Tuning a nanobody against a thiamine-binding protein

The target is a thiamine-binding protein from Oceanidesulfovibrio. The site covers two helical stretches and a short loop, mixing hydrophobic and charged side chains.

Target sequence: MSVILNISIFPLDKGENLGEYVARAMNVIKASGLPYVMGPMGTAIEGASVQEVLELAARCYAELEPDCERVYMMMNVDARKGRTEGLRTKVESVQAKMAGGTA

Starting nanobody: QVQLQESGGGTVQPGGSLKLSCSAAPEPHVIVWGMGWFRQAPGQEREFVAGIRLLLGTTYYADSVKGRFTISRDNAMNAVYLQMNSVKAEDTAVYYCAAAVTLRSRRSASDYAYWGQGTQVTVSS

Modelled complex:
Amino acid sequence: MSVILNISIFPLDKGENLGEYVARAMNVIKASGLPYVMGPMGTAIEGASVQEVLELAARCYAELEPDCERVYMMMNVDARKGRTEGLRTKVESVQAKMAGGTA
Amino acid sequence: QVQLQESGGGTVQPGGSLKLSCSAAPEPHVIVWGMGWFRQAPGQEREFVAGIRLLLGTTYYADSVKGRFTISRDNAMNAVYLQMNSVKAEDTAVYYCAAAVTLRSRRSASDYAYWGQGTQVTVSS
Repeated sequence: MSVILNISIFPLDKGENLGEYVARAMNVIKASGLPYVMGPMGTAIEGASVQEVLELAARCYAELEPDCERVYMMMNVDARKGRTEGLRTKVESVQAKMAGGTA
Repeated sequence: QVQLQESGGGTVQPGGSLKLSCSAAPEPHVIVWGMGWFRQAPGQEREFVAGIRLLLGTTYYADSVKGRFTISRDNAMNAVYLQMNSVKAEDTAVYYCAAAVTLRSRRSASDYAYWGQGTQVTVSS
């Protein structure tokens, strides 16, 4: 079972000073021990269950809650039975089809 | 790093009750995602007893203790408890508190990176 969560989380009450808060959330993701890929629009994370990735998302919020009055969190979840290493294999599958389309 | 300190072990009669406690002292940037209790009787491998996810409170039990033992947490004190009721002679063991610093901690000892020193529970008449 492979569950991919894409998450973007940041406070709305801190104006232009978002970097420190995003970094705190990223440190939670790093500390989870789950594989992840940070991108400019969010972070993709792979877990073994929906419950697992949602617990990680909840912990990211809990990190910001004590000193943020309003937090915006966007999430997309893709759960697929029988998949392993989905963060890598999803990209490789598309890349292979791009190359194979010349046949 | 996580330092774990267990307490509450001792001798108890069959059918009696005992409560074990474990406090965790993680370093500032270490997250403890879950805690659990394992036990080891002489000549046997360490076996899972009970575990808890600290944020959401989800609990897990070995079949041999379901209905008799209850794991609970106090997140303000970074502590977990094992309430042992209706104890049996087969519950005699050294009980170890364990902490997981990755999200995937559940029932396997390999899921837990940090361990307490153990506390002896003896069930005898």

Every structure and binding effect described here is computed, and none is measured. Residues are numbered sequentially along each chain, without an antibody numbering scheme.

All three of the nanobody's binding loops touch the site at the start. In CDR1, I31 and W33 lie against target V28 and A31. In CDR2, R53, L55 and L56 meet the target helix carrying E55, A58 and R59. In CDR3, T102, L103 and R104 cover target S32 to L34 and reach target E52.

Problem: What do the mutations V101F and T102Y do in CDR3?

Solution: Predicted affinity is far lower. Binder V101 only grazes target A31, while binder T102 rests on target G33. Two aromatic rings may be too bulky here, but the variant has no reliable pose to confirm that.

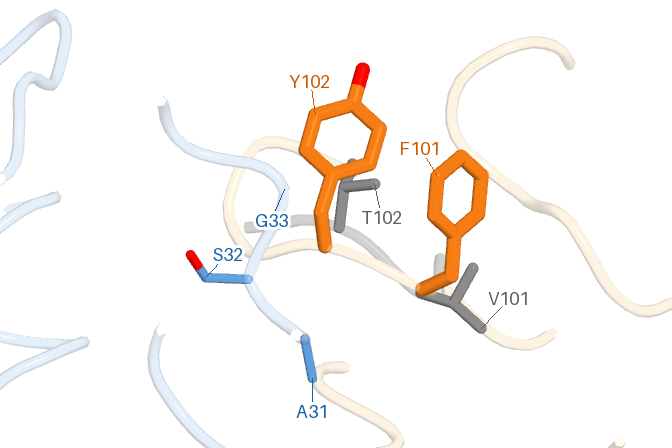
V101F and T102Y near target A31, S32 and G33, with old side chains gray, new ones orange and target residues blue. In every panel, a dashed line is a polar contact in that particular model; the text follows the consensus of the predictions, so the two can differ.

Problem: How do L56K, L103R and R104K fare together?

Solution: The calculation strongly disfavors them and cannot place the variant with confidence. In the starting design, binder L56 and L103 both lean on target E55, and binder R104 forms a salt bridge with target E52. Positive charges might seem to suit these glutamates, but losing two leucines' packing may cost more.

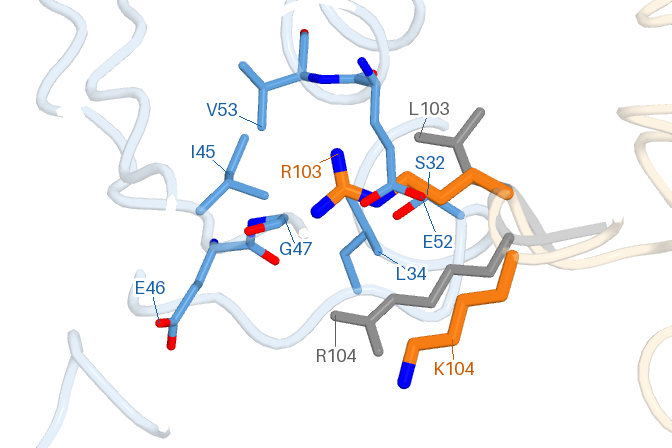
L103R and R104K, laid onto the earlier pose, near target S32, L34 and E52.

Problem: What happens with L55P in CDR2?

Solution: Computed binding goes down sharply, with no dependable pose. The leucine sits against target A58 and R59. Proline has less reach, restricts the backbone and lacks an amide hydrogen, any of which could unsettle the loop.

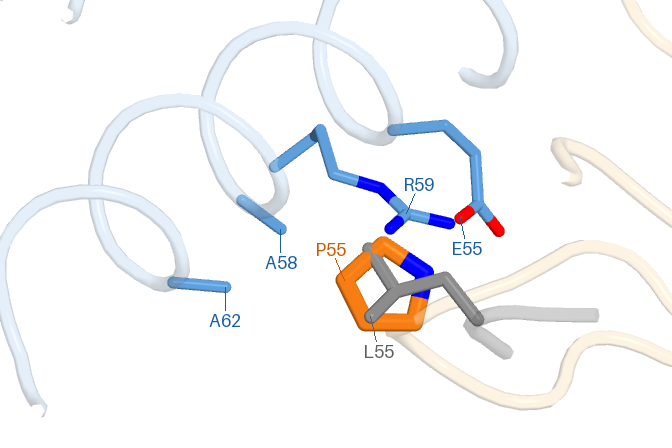
L55P beside target E55, A58, R59 and A62.

Problem: And L55V combined with T102D and L103N?

Solution: This round ranks far lower. It alters contacts with target A58 and R59 and with the target loop around G33 at once. Reduced hydrophobic coverage is a plausible cause, though the new arrangement is uncertain.

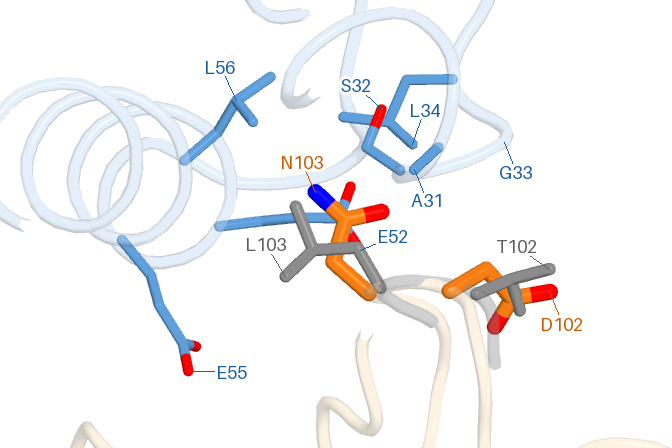
T102D and L103N, laid onto the earlier pose, near target S32, G33 and L34.

Problem: What does G34A do in CDR1?

Solution: The predicted effect is positive, and this becomes the running best. Neither glycine nor alanine keeps steady contact with the target, so contacts do not explain the gain. Alanine may stiffen the backbone next to binder W33.

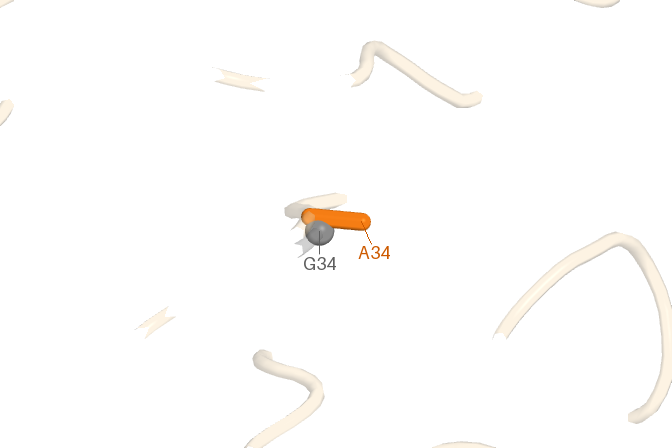
G34A, with no target residue close enough to draw.

Problem: What about another alanine in that loop, I31A?

Solution: Predicted affinity is much lower, and no trustworthy pose emerges. In the running best, binder I31 touches target V28 and R59. A lone methyl group probably cannot span that surface.

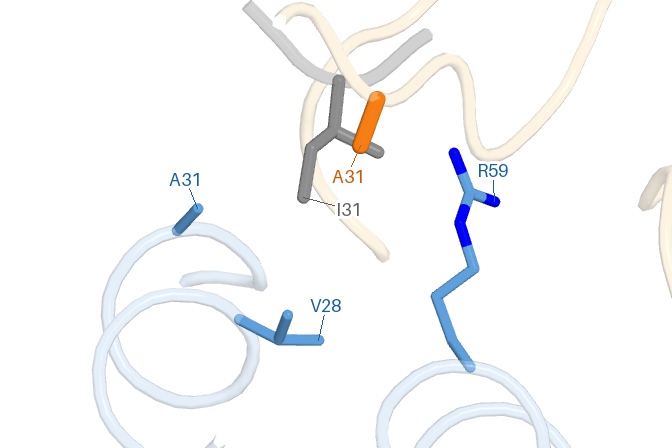
I31A near target V28, A31 and R59.

Problem: How does the aromatic swap W33Y rank?

Solution: It ranks far lower, without a settled pose. The tryptophan covers target V28, A31, S32, L56 and R59. Tyrosine is smaller and carries a hydroxyl, which may be poorly accommodated on this largely nonpolar patch.

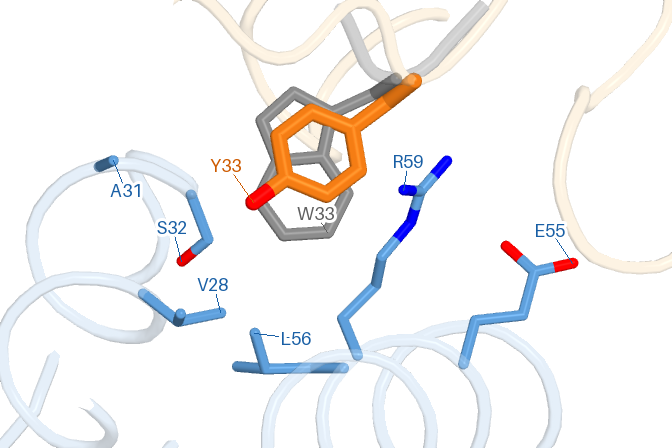
W33Y among target V28, A31, S32, L56 and R59.

Problem: What follows from T102S, L103H and R106K?

Solution: Computed binding drops steeply, and the placement becomes unreliable. Binder T102 and R106 only brush the target, whereas binder L103 makes a backbone hydrogen bond with target S32 and nestles against target L34, E52 and E55. That makes the polar histidine the likeliest culprit, though it is not tested alone.

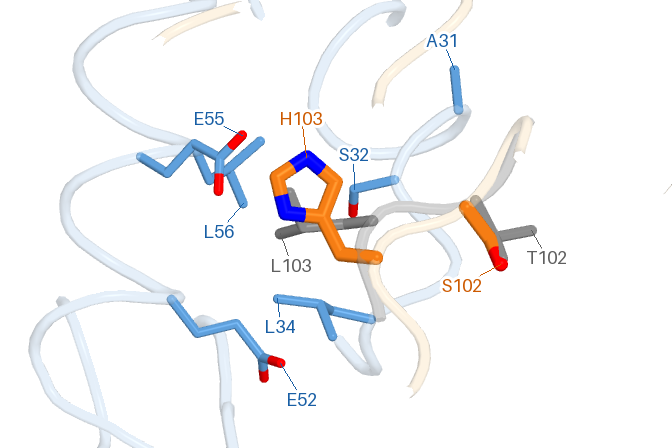
T102S and L103H, laid onto the earlier pose, near target A31, S32, L34 and E52.

Problem: What is the effect of R53Y with T102K?

Solution: Predicted affinity is higher, and both mutations join G34A in the running best. Binder R53 gives up its salt bridge to target E55, and the tyrosine lies against target E52 and E55. The new lysine only skims the target.

Nearby, the backbones of binder L54 and L55 gain hydrogen bonds to target E55, and binder L56 reaches target L54. Binder I31, W33 and R104 lose contacts with target V28, A31 and E52, respectively. A better seated CDR2 appears to outweigh these losses, but neither mutation can take sole credit.

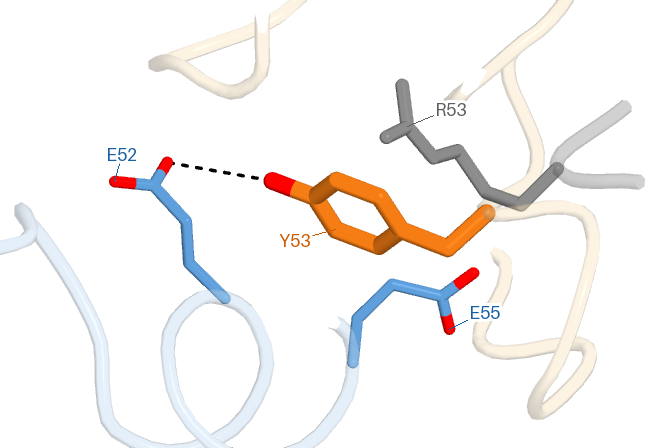
R53Y beside target E52 and E55.

Problem: Where do W33K and L55H take the design?

Solution: The predicted effect is strongly negative, leaving no clear pose. Binder W33 covers target V28 and L56, and binder L55 rests on target A58 and R59. Burying a lysine charge in the first patch is probably costly, while the histidine's share is unknown.

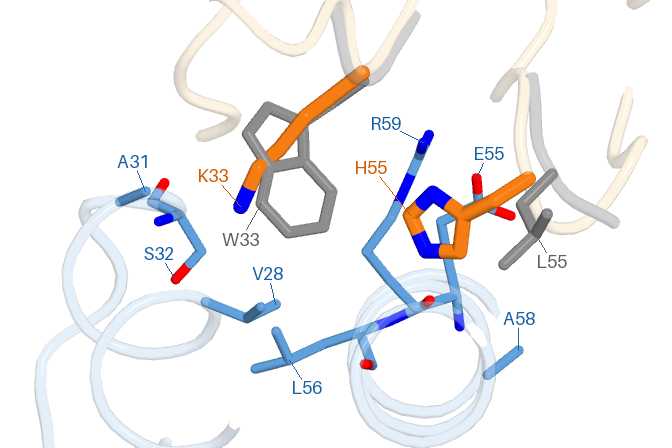
W33K and L55H, laid onto the earlier pose, near target V28, L56, A58 and R59.

Problem: What does L103N do on its own?

Solution: It is heavily disfavored by the calculation, which finds no convincing pose. The leucine now fits against target S32, L34, E52 and L56. Asparagine could in principle keep the backbone hydrogen bond to target S32, so the result suggests that the hydrophobic side chain itself matters.

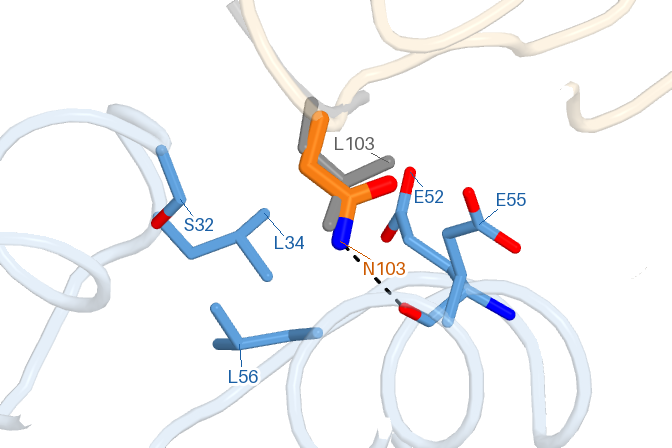
L103N among target S32, L34, E52 and L56.

Problem: How does Y53K compare with the running best?

Solution: It ranks much lower. Lysine restores a salt bridge to target E55, and CDR1 regains contacts with target V28 and A31. However, the tyrosine's packing disappears, along with both CDR2 backbone bonds to target E55 and binder L56's contact with target L54. This glutamate seems better served by a ring and backbone bonds than by an opposite charge.

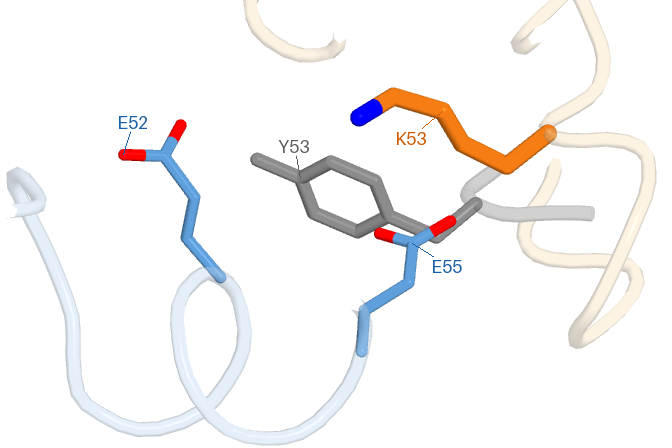
Y53K beside target E52 and E55.

Problem: What comes of W33F, L55F and R106L?

Solution: Computed binding goes up, and all three carry forward. Binder F33 keeps the tryptophan's partners and adds target A31. Binder F55 retains its backbone bond and extends its packing to target E55 and A62, while binder L106 has no steady contact.

Elsewhere, binder I31 regains target V28, binder K102 settles on target S32, and binder T58 leaves target Q51. Broader nonpolar contact may explain the gain, though the mutations are not separated.

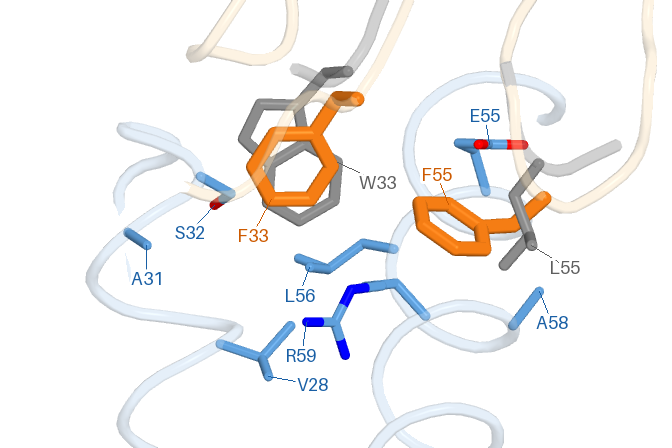
W33F and L55F near target V28, A31, E55, A58 and R59.

Problem: What about F55T, S105E and D111S?

Solution: The calculation favors this set, making it the running best. Binder T55 loses the ring's packing against target E55 and A62 but still touches target A58 and R59. It also adds a side-chain hydrogen bond to target E55 alongside the backbone one. Binder E105 scarcely meets target E52 and binder S111 has no lasting contact, so the new bond is a plausible but unproven explanation.

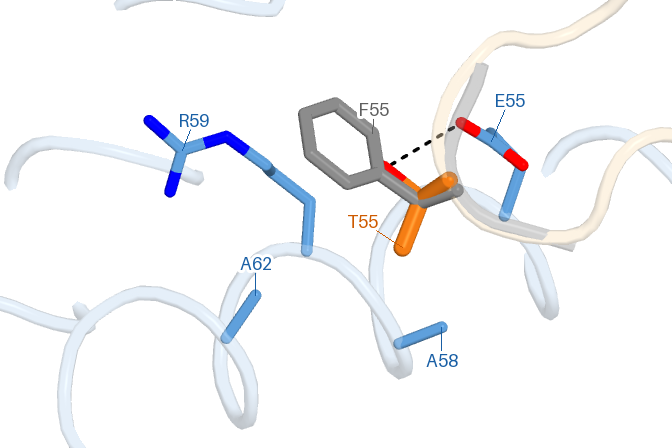
F55T beside target E55, A58, R59 and A62.

Problem: How do Y53L, L54P and K102F perform?

Solution: Predicted affinity is far lower, and the pose is unresolved. The mutations remove the ring lying on target Q51, E52 and E55 and replace the lysine on target S32. Proline also cannot donate binder L54's backbone hydrogen bond to target E55. Any of these could contribute.

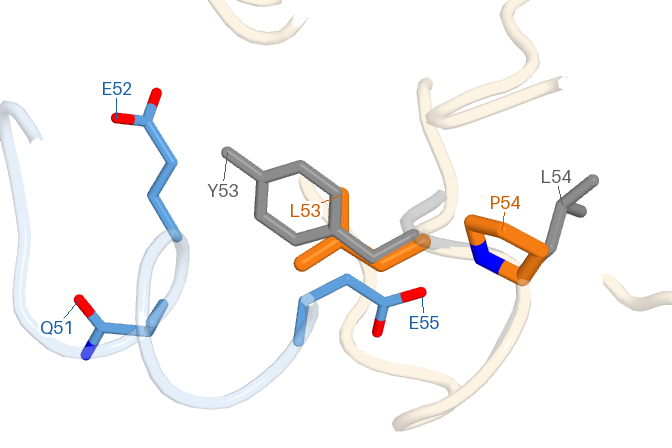
Y53L and L54P, laid onto the earlier pose, near target Q51, E52 and E55.

Problem: What happens when CDR2 takes T55R, T58K and Y60P?

Solution: Computed binding falls a long way, with no reliable placement. Binder T55 loses the hydroxyl that bonds to target E55. Binder T58, by now back against target Q51, and binder Y60, which grazes it, change too. Crowding by long side chains or distortion by proline could add to the damage.

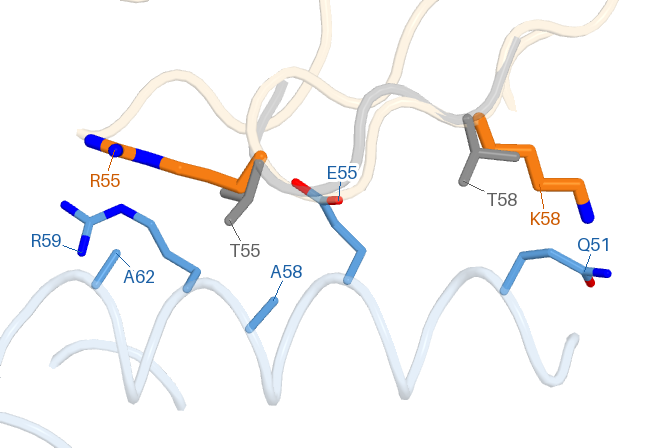
T55R and T58K, laid onto the earlier pose, near target Q51, E55, A58 and R59.

Problem: What does I31L change?

Solution: Predicted affinity is about the same, so the running best keeps isoleucine. Leucine holds on to target V28 and trades target R59 for A31. Set beside the alanine round, this suggests that hydrophobic bulk matters more here than branching.

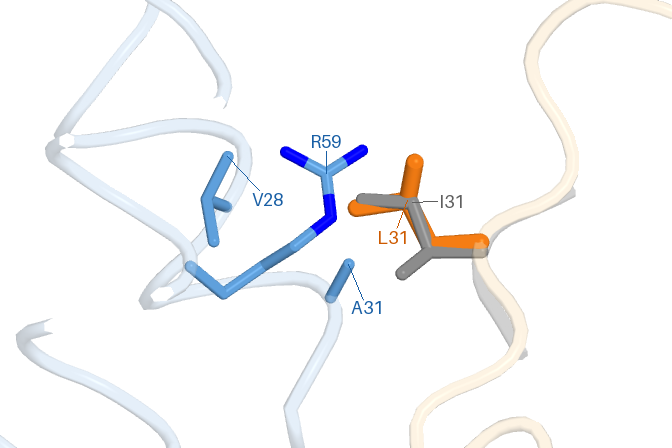
I31L near target V28, A31 and R59.

Problem: What results from L56S, Y60G and L103S?

Solution: The variant ranks far lower and cannot be confidently positioned. Binder L56 lies on target L54, E55 and A58, binder L103 covers target L34 and L56, and binder Y60 is peripheral. Small polar serines probably leave both leucine patches uncovered.

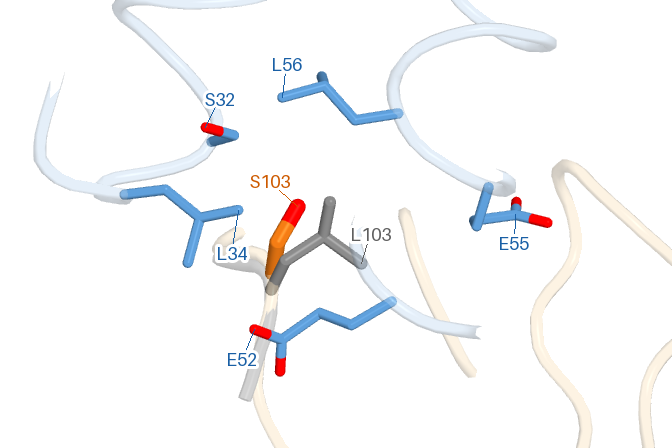
L103S, laid onto the earlier pose, near target S32, L34, E52 and L56.

The best design overall carries W33F, G34A, R53Y, L55T, T102K, S105E, R106L and D111S. It ranks far higher than the start, and its interface is predicted with confidence.

Final nanobody: QVQLQESGGGTVQPGGSLKLSCSAAPEPHVIVFAMGWFRQAPGQEREFVAGIYLTLGTTYYADSVKGRFTISRDNAMNAVYLQMNSVKAEDTAVYYCAAAVKLRELRSASSYAYWGQGTQVTVSS

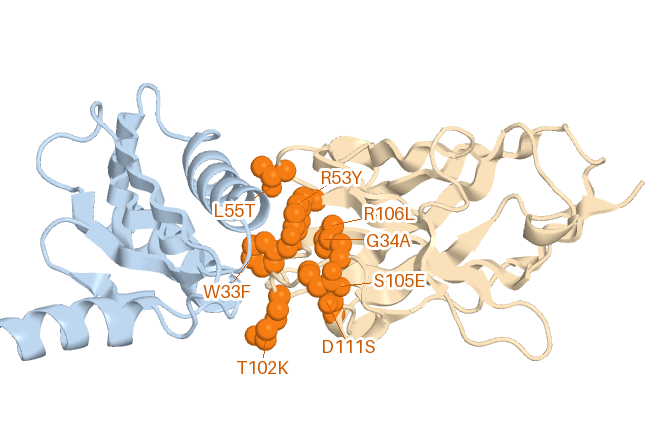
The final complex, with the target pale blue, the binder pale orange and side chains that differ from the start as orange spheres.

Against this target, the predictions favor hydrophobic side chains at three binder positions: isoleucine or leucine at 31 on target V28, phenylalanine or tryptophan at 33 between the helices, and leucine at 103 on target L34 and L56, with its backbone bonded to target S32. They also prefer alanine to glycine at binder position 34.

In CDR2, they favor surrounding target E55 with packing and hydrogen bonds. That means tyrosine at binder position 53, backbone bonds from 54 through 56, a threonine hydroxyl at 55 and leucine at 56.

The predictions argue against alanine at binder position 31, tyrosine at 33, lysine at 53, proline in the CDR2 contact stretch and polar replacements at 103. Despite the site's glutamates, trading close packing for a positive charge is not favored.